# Substitutions in a nanobody designed against the acetyltransferase EpsM

The target was the acetyltransferase EpsM from Cytophagales, or possibly one domain of it: MILYGASGHAKVIISCLQAGGLSVTAVFDDDLSKTEISGIKVIGPYQSRAHASEPLIIAIGDNQIRRRIAAGITHTFGIAVHPSALVDKTVIIGEGTVIMHRAVVQADTSLGKHVIINTTASIDHDCRIGDFVHIAPGVVLCGNVQVGENTLIGVGSAVVPNITIGKNCLLTAGCVVTQNVPDGSVVRGNPARIVSNL

The starting binder was a nanobody (VHH): EVQLVESGGGLVQAGGSLRLSCAASGFTVSDYTMTWYRQAPGKEREWVAAINTDGLTDYADSVKGRFTISRDNSKNTVYLQMNSLKPEDTAVYYCNVYVYIEPFRLEQYWGQGTQVTVSS

A model of the two together, with the target as the first chain:
Amino acid sequence: MILYGASGHAKVIISCLQAGGLSVTAVFDDDLSKTEISGIKVIGPYQSRAHASEPLIIAIGDNQIRRRIAAGITHTFGIAVHPSALVDKTVIIGEGTVIMHRAVVQADTSLGKHVIINTTASIDHDCRIGDFVHIAPGVVLCGNVQVGENTLIGVGSAVVPNITIGKNCLLTAGCVVTQNVPDGSVVRGNPARIVSNL
Amino acid sequence: EVQLVESGGGLVQAGGSLRLSCAASGFTVSDYTMTWYRQAPGKEREWVAAINTDGLTDYADSVKGRFTISRDNSKNTVYLQMNSLKPEDTAVYYCNVYVYIEPFRLEQYWGQGTQVTVSS
């Protein structure tokens, strides 16, 4: 397994992979000053020929940066699932997606490509999570929730059943979402309100 | 069961052309990154070209501008068009894929290879 990005997020992904019995061979990063992370060599900017037979995970928390990087990669994308995560056998998981420590993903939920299901997040039944979504730590999505691509659901937010959250949204930490959220919205509070557009 | 079968290798004079084929079974080629490798006698296996699920291609510097990777989804086949062949291109050519065989398990598969020999 190869990572792209030598960040704090990469440390968590390395922990997930090693706990699952997988090794991380090297890490790409554009910052030439970075040489090592978690005892693993940082080998410089991305090159298609470097470790080309190994799957790659993008270890970048920012959704737009992660999307931009994905468009230029010819490695096969891997998946990381921590052994303590509880993922129902019916769940569909897109390439490049990571599911962190003690996350729960319930029956008939689909996760897109390059999704981050962060530490202790809980996603209930029949959810649809778009590509490049970040579900931050401690988030709770109730049943039948849809989240559009590139959306960030901030730490500890809760979403009631049957809600649609649009694309390119930002839900700030601790939101309680009780109404549908249009594309490009910034949402805050309990109950959550649209406070601006992106 | 996942299988890869290379064909189209042979003997060709320098400056000539060959088209290699990689016929796949047990998975759909457009769902995965497909890669060509080669191994010359006494050398390590080297990466040659790749095509990702979106159709983005990339090549080793030594073959760029001469080789073209492509796929035909109707035949579940990946190709390597090799033009302006050089004696240095002499190798066994392999196709390679990683396929999901379980929800979370990715397995690597290689073909048996096809010999390409370029005479001067």

The site consisted mostly of target loops, spanning Ser48 to Pro55 and Ile73 to Val81 and taking in Ile93, together with a helical stretch from Ala70 to Gly72. The nanobody met it with framework residues and its CDR2 and CDR3 loops. Residues were numbered sequentially along each chain, not by an antibody scheme.

All structures were computer models, and all effects on binding were predicted from them rather than measured. Each mutant was compared with the parent, the best design up to that point.

## 1. I101R

The CDR3 substitution I101R was predicted to diminish binding. The binder's Ile101 had made no persistent contact with the target, yet with arginine there the complex could not be modelled reliably. The contacts did not explain this loss.

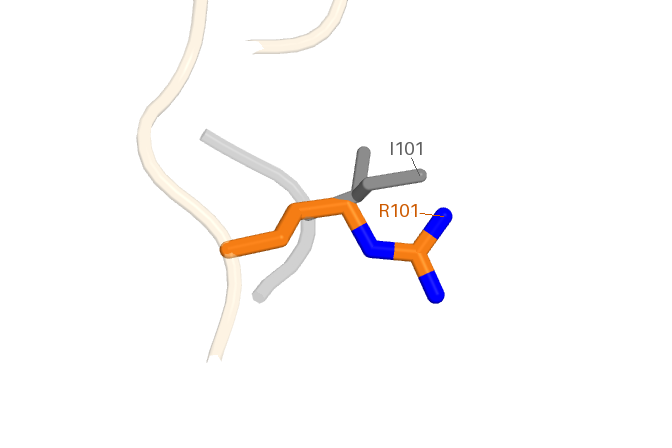
The I101R substitution, with the old side chain in gray and the new in orange; target residues, blue in the close-ups, are too distant to appear here. Here and below, any dashes link polar atoms that lie close in one sampled model; the discussion ignores those that don't recur across predictions.

## 2. L56I

Introducing L56I in CDR2 was expected to hurt. The binder's Leu56 had rested against target Gly72 and Thr74, whereas the mutant had no dependable placement. Isoleucine is equally hydrophobic but branches nearer the backbone, so shape was the likelier cause.

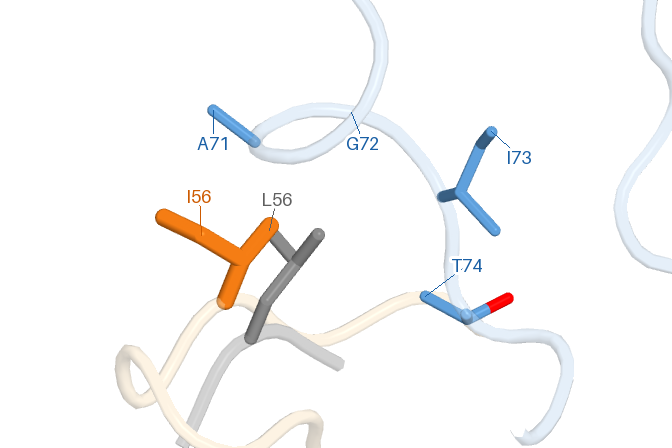
L56I beside target Ala71, Gly72, Ile73 and Thr74.

## 3. Y100N

Y100N, in CDR3, brought a large predicted loss. The binder's Tyr100 had hydrogen-bonded to the backbone of target Phe77 and lain against Ile79. The mutant's position was left uncertain, and the short, polar asparagine probably could not supply the ring's reach or nonpolar surface.

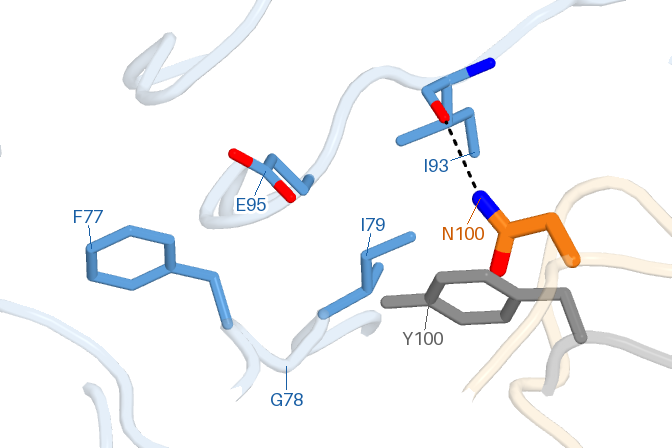
Y100N near target Phe77, Gly78 and Ile79.

## 4. T33I and F104Y

Together, T33I in CDR1 and F104Y in CDR3 were predicted to diminish binding. The binder's Thr33 had only grazed target Thr74, His75 and Thr76, while its Phe104 had covered target Val81, Val87 and Ile93. A hydroxyl might be unwelcome on that hydrophobic patch, but the mutant gave no reliable model and the two effects could not be separated.

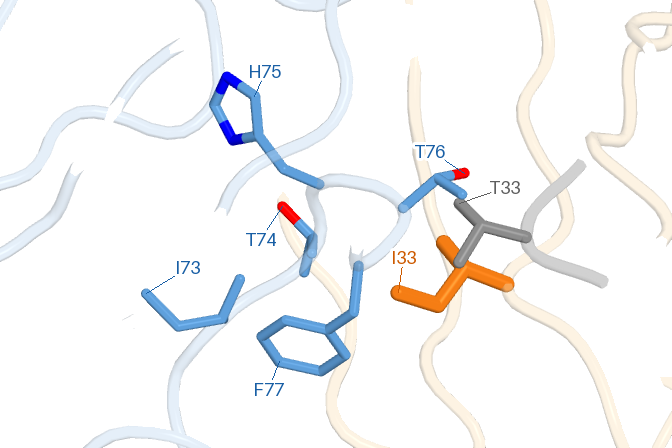
T33I facing target Thr74, His75 and Thr76.

## 5. T33I

On its own, T33I was also expected to hurt. The binder's light contact with target Thr74 to Thr76 again gave way to an uncertain arrangement, perhaps because isoleucine was too bulky there. This substitution sufficed for a loss, leaving the effect of F104Y unknown.

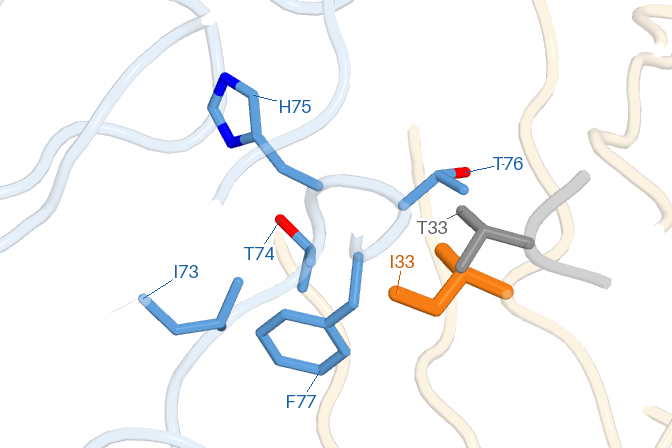
T33I alongside the target segment from Ile73 to Phe77.

## 6. D58N

A predicted loss followed D58N in CDR2. The binder's Asp58 had touched target Ser48 and formed a hydrogen bond with it, but the mutant could not be placed with confidence. Since asparagine is almost the same size, the charged carboxylate may have been the better partner for the serine.

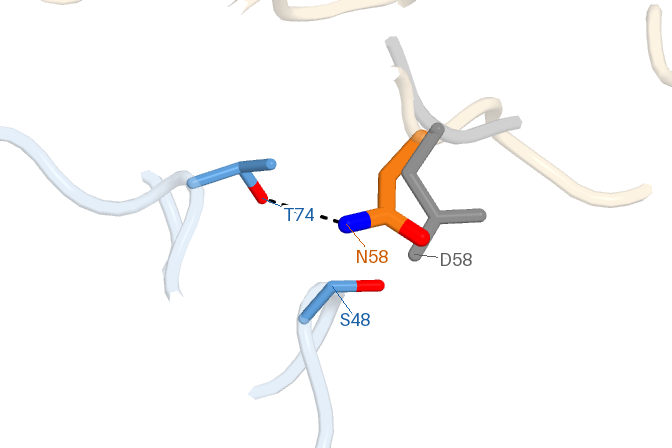
D58N with target Ser48 and Thr74.

## 7. Y98E

The CDR3 substitution Y98E was predicted to diminish binding sharply. The binder's Tyr98 had hydrogen-bonded to the backbone of target Ser53 and leaned on Ser53, Pro55 and Thr76. No trustworthy complex emerged with glutamate, whose charge may have been costly to bury near target Glu54.

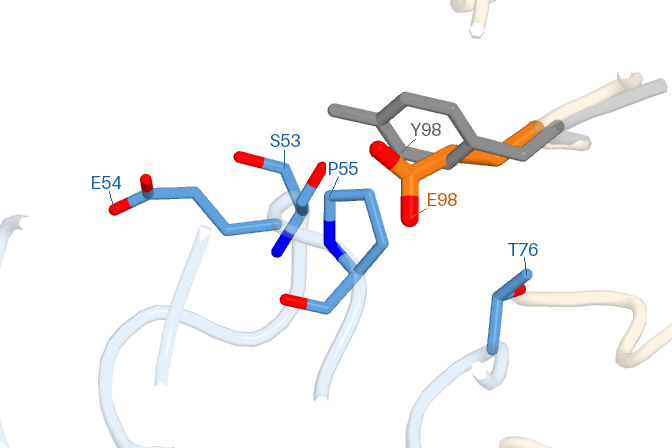
Y98E, laid onto the parent's pose, near target Ser53, Glu54, Pro55 and Thr76.

## 8. Y98S

At the same position, Y98S was predicted to boost binding, and this mutant became the parent. The binder's Ser98 touched only target Thr76, giving up the tyrosine's other contacts. Elsewhere, target Thr74 lost contact with binder Leu56 but met binder Ala50 and Thr33, the latter also hydrogen-bonding to its backbone. A small, neutral side chain seemingly let the nanobody settle differently against this loop.

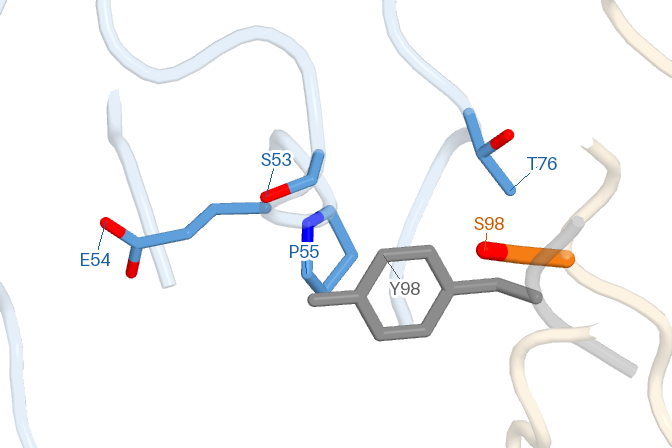
Y98S opposite target Ser53, Glu54, Pro55 and Thr76.

## 9. L106R

L106R, in CDR3, was expected to hurt considerably. The binder's Leu106 had nestled against target Pro55 and Thr76, and the arginine mutant found no well-defined position. A long, charged side chain was probably a poor match for the proline ring and threonine methyl group.

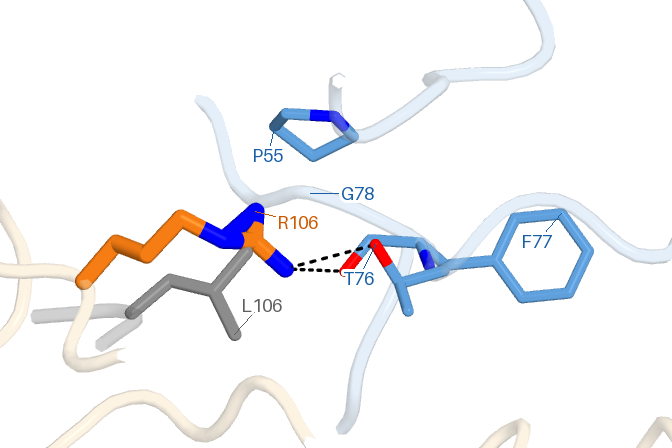
L106R near target Pro55, Thr76 and Phe77.

## 10. L56Y

The substitution L56Y gave a predicted gain and was carried forward. In the parent, the binder's Leu56 had reached only target Gly72, whereas tyrosine spanned both Gly72 and Thr74. Glycine leaves the backbone exposed, and a flat ring plausibly covered it better than either leucine or isoleucine.

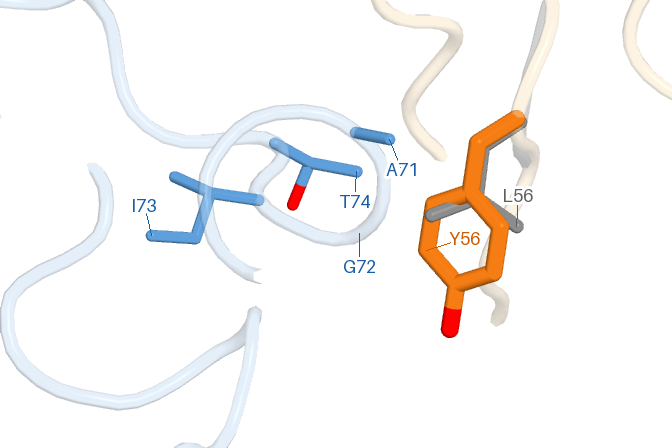
L56Y over target Gly72 and Thr74.

## 11. T33A and Y56K

Combining T33A with Y56K was predicted to diminish binding. The binder's Ala33 merely brushed target Thr74 to Thr76, where threonine had sat firmly against Thr74. Its Lys56 kept contact with target Gly72 but lost Thr74. Both substitutions thus loosened the hold on the same threonine, and neither could be blamed alone.

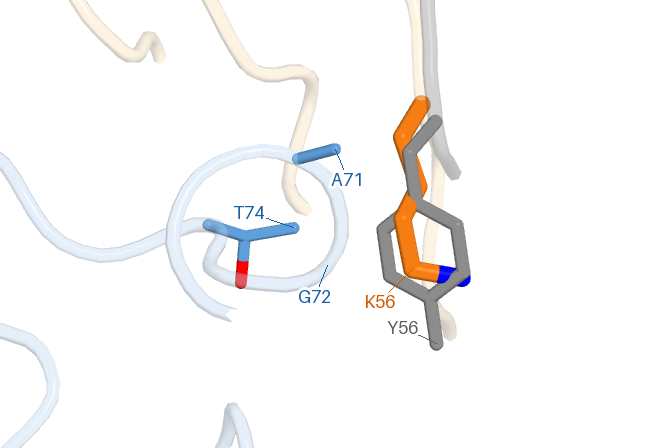
Y56K beside target Ala71, Gly72 and Thr74.

## 12. T33P and D54Y

The pairing of T33P with D54Y in CDR2 was expected to help, and both passed into the parent. The binder's Pro33 extended that position's contact from target Thr74 to His75 and Thr76. Its Asp54 had scarcely reached target Ala71, but Tyr54 lay against both Ala70 and Ala71. Binder Phe104 also picked up target Ile79. Broader nonpolar contact probably accounted for the gain, although each substitution's share was unknown.

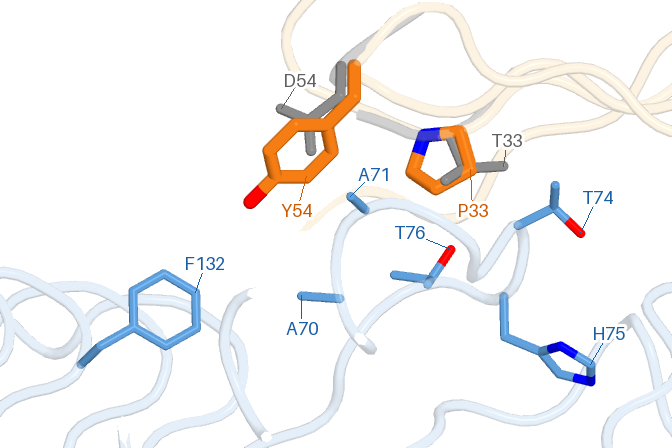
T33P and D54Y with target Ala70, Ala71, Thr74, His75 and Thr76.

## 13. N52I

With N52I in CDR2 came a large predicted loss. The binder's Asn52 had hydrogen-bonded to the backbone of target Ala71 and Ile73 while touching Thr74. The mutant's placement was unresolved, likely because an isoleucine side chain cannot satisfy those backbone groups.

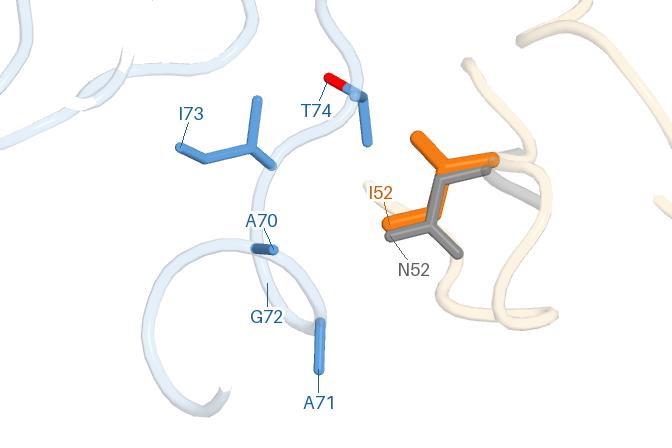
N52I, laid onto the parent's pose, next to target Ala71, Ile73 and Thr74.

## 14. Y56F and P103S

Y56F together with P103S in CDR3 left predicted binding essentially unchanged, so the parent was retained. The binder's Phe56 covered target Gly72 and Thr74 as tyrosine had, suggesting that the ring mattered more than its hydroxyl. Neither proline nor serine at binder position 103 engaged the target consistently, though neighboring Phe104 lost contact with target Val81.

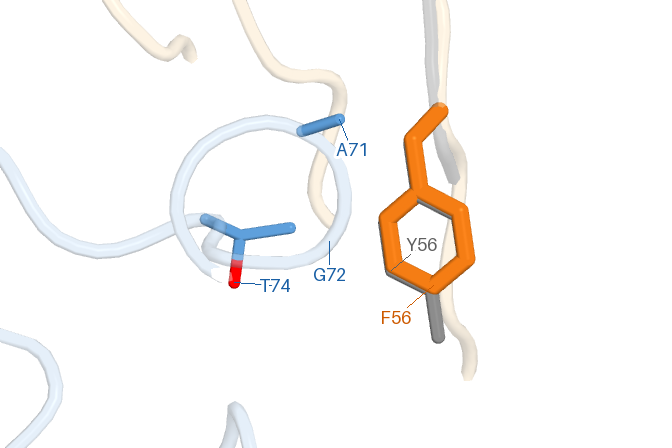
Y56F near target Ala71, Gly72 and Thr74.

## 15. D58S and S98D

The double substitution D58S and S98D was predicted to diminish binding greatly. The binder's Ser58 still hydrogen-bonded to target Ser48 but fitted less snugly against it. Its Asp98 stayed in contact with target Thr76 and even added a hydrogen bond. An acid at position 98 may again have been costly, as with Y98E, but removing the carboxylate at 58 could equally have contributed.

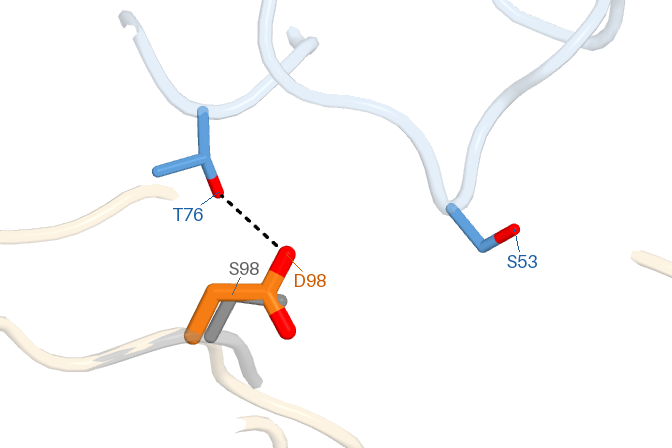
S98D between target Ser53 and Thr76.

## 16. A50T

A50T, in CDR2, was expected to hurt badly. Both alanine and threonine at this binder position touched target Thr74, but binder Pro33 lost contact with target His75 in the mutant. The larger, branched side chain may have disturbed a close fit, although so small a change in contacts hardly explained the size of the loss.

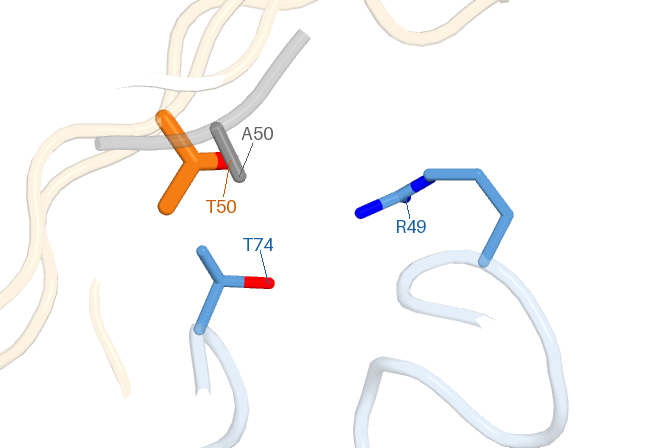
A50T with target Arg49 and Thr74.

## 17. P33I

The substitution P33I produced a predicted loss. The binder's Ile33 kept contact with target Thr74 and His75 but not Thr76, and a new hydrogen bond from binder Gln108 to the backbone of target Ser53 did not compensate. As with T33I, isoleucine appeared to suit this position less well than a more compact residue.

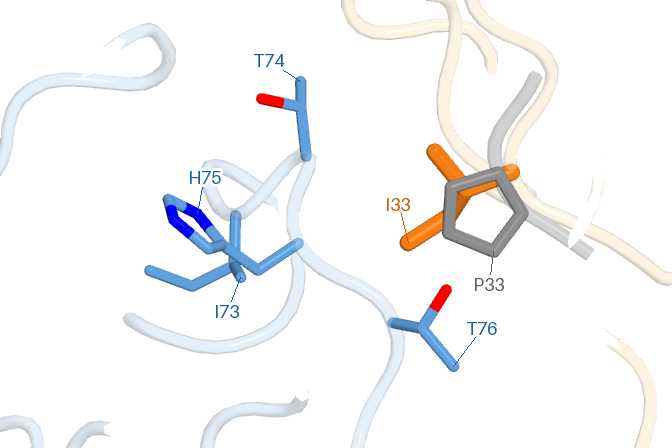
P33I against target Thr74, His75 and Thr76.

## The final design and the preferences of the site

The best design was mutant 12, which carried T33P, D54Y, L56Y and Y98S. Its interface was modelled with confidence, and it was predicted to bind far better than the starting nanobody.

Its sequence was: EVQLVESGGGLVQAGGSLRLSCAASGFTVSDYPMTWYRQAPGKEREWVAAINTYGYTDYADSVKGRFTISRDNSKNTVYLQMNSLKPEDTAVYYCNVSVYIEPFRLEQYWGQGTQVTVSS

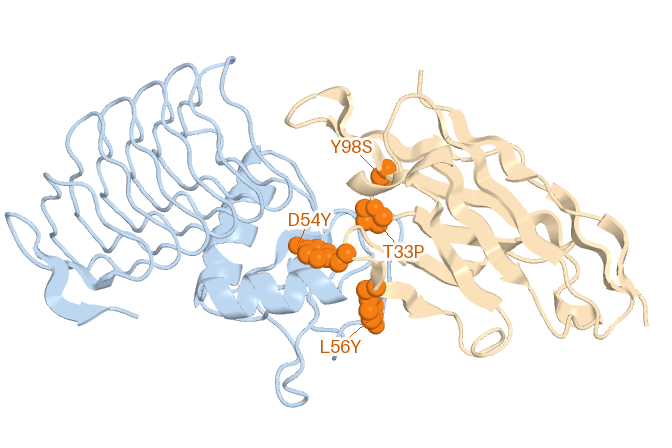
The final complex, with the target in pale blue, the binder in pale orange and the side chains that differ from the start as orange spheres.

The predictions favored a close fit around target Thr74 and the adjoining helix. On the binder, this meant a compact residue such as proline at 33, alanine at 50, an aromatic ring at 56, and asparagine at 52 to hydrogen-bond with the target backbone. Tyrosine at 54 covered the helical alanines, although it was assessed only alongside Pro33.

On one flank, binder Asp58 paired with target Ser48, while the untested framework residue Trp47 covered target Ser48, Arg49 and Ala52. On the other, the models favored a small, neutral serine at binder position 98 and large, mainly nonpolar side chains nearby: Tyr100 against target Ile79 and bonded to its backbone and that of Phe77, Phe104 on target Ile79, Val81 and Ile93, and Leu106 on target Pro55 and Thr76.

The predictions argued against isoleucine at binder positions 33, 52 and 56, threonine at 50, an acid at 98, asparagine at 58 or 100, and arginine at 101 or 106. Added hydrogen bonds did not guarantee a predicted gain, and this site appeared to reward side chains whose size and shape matched its surface.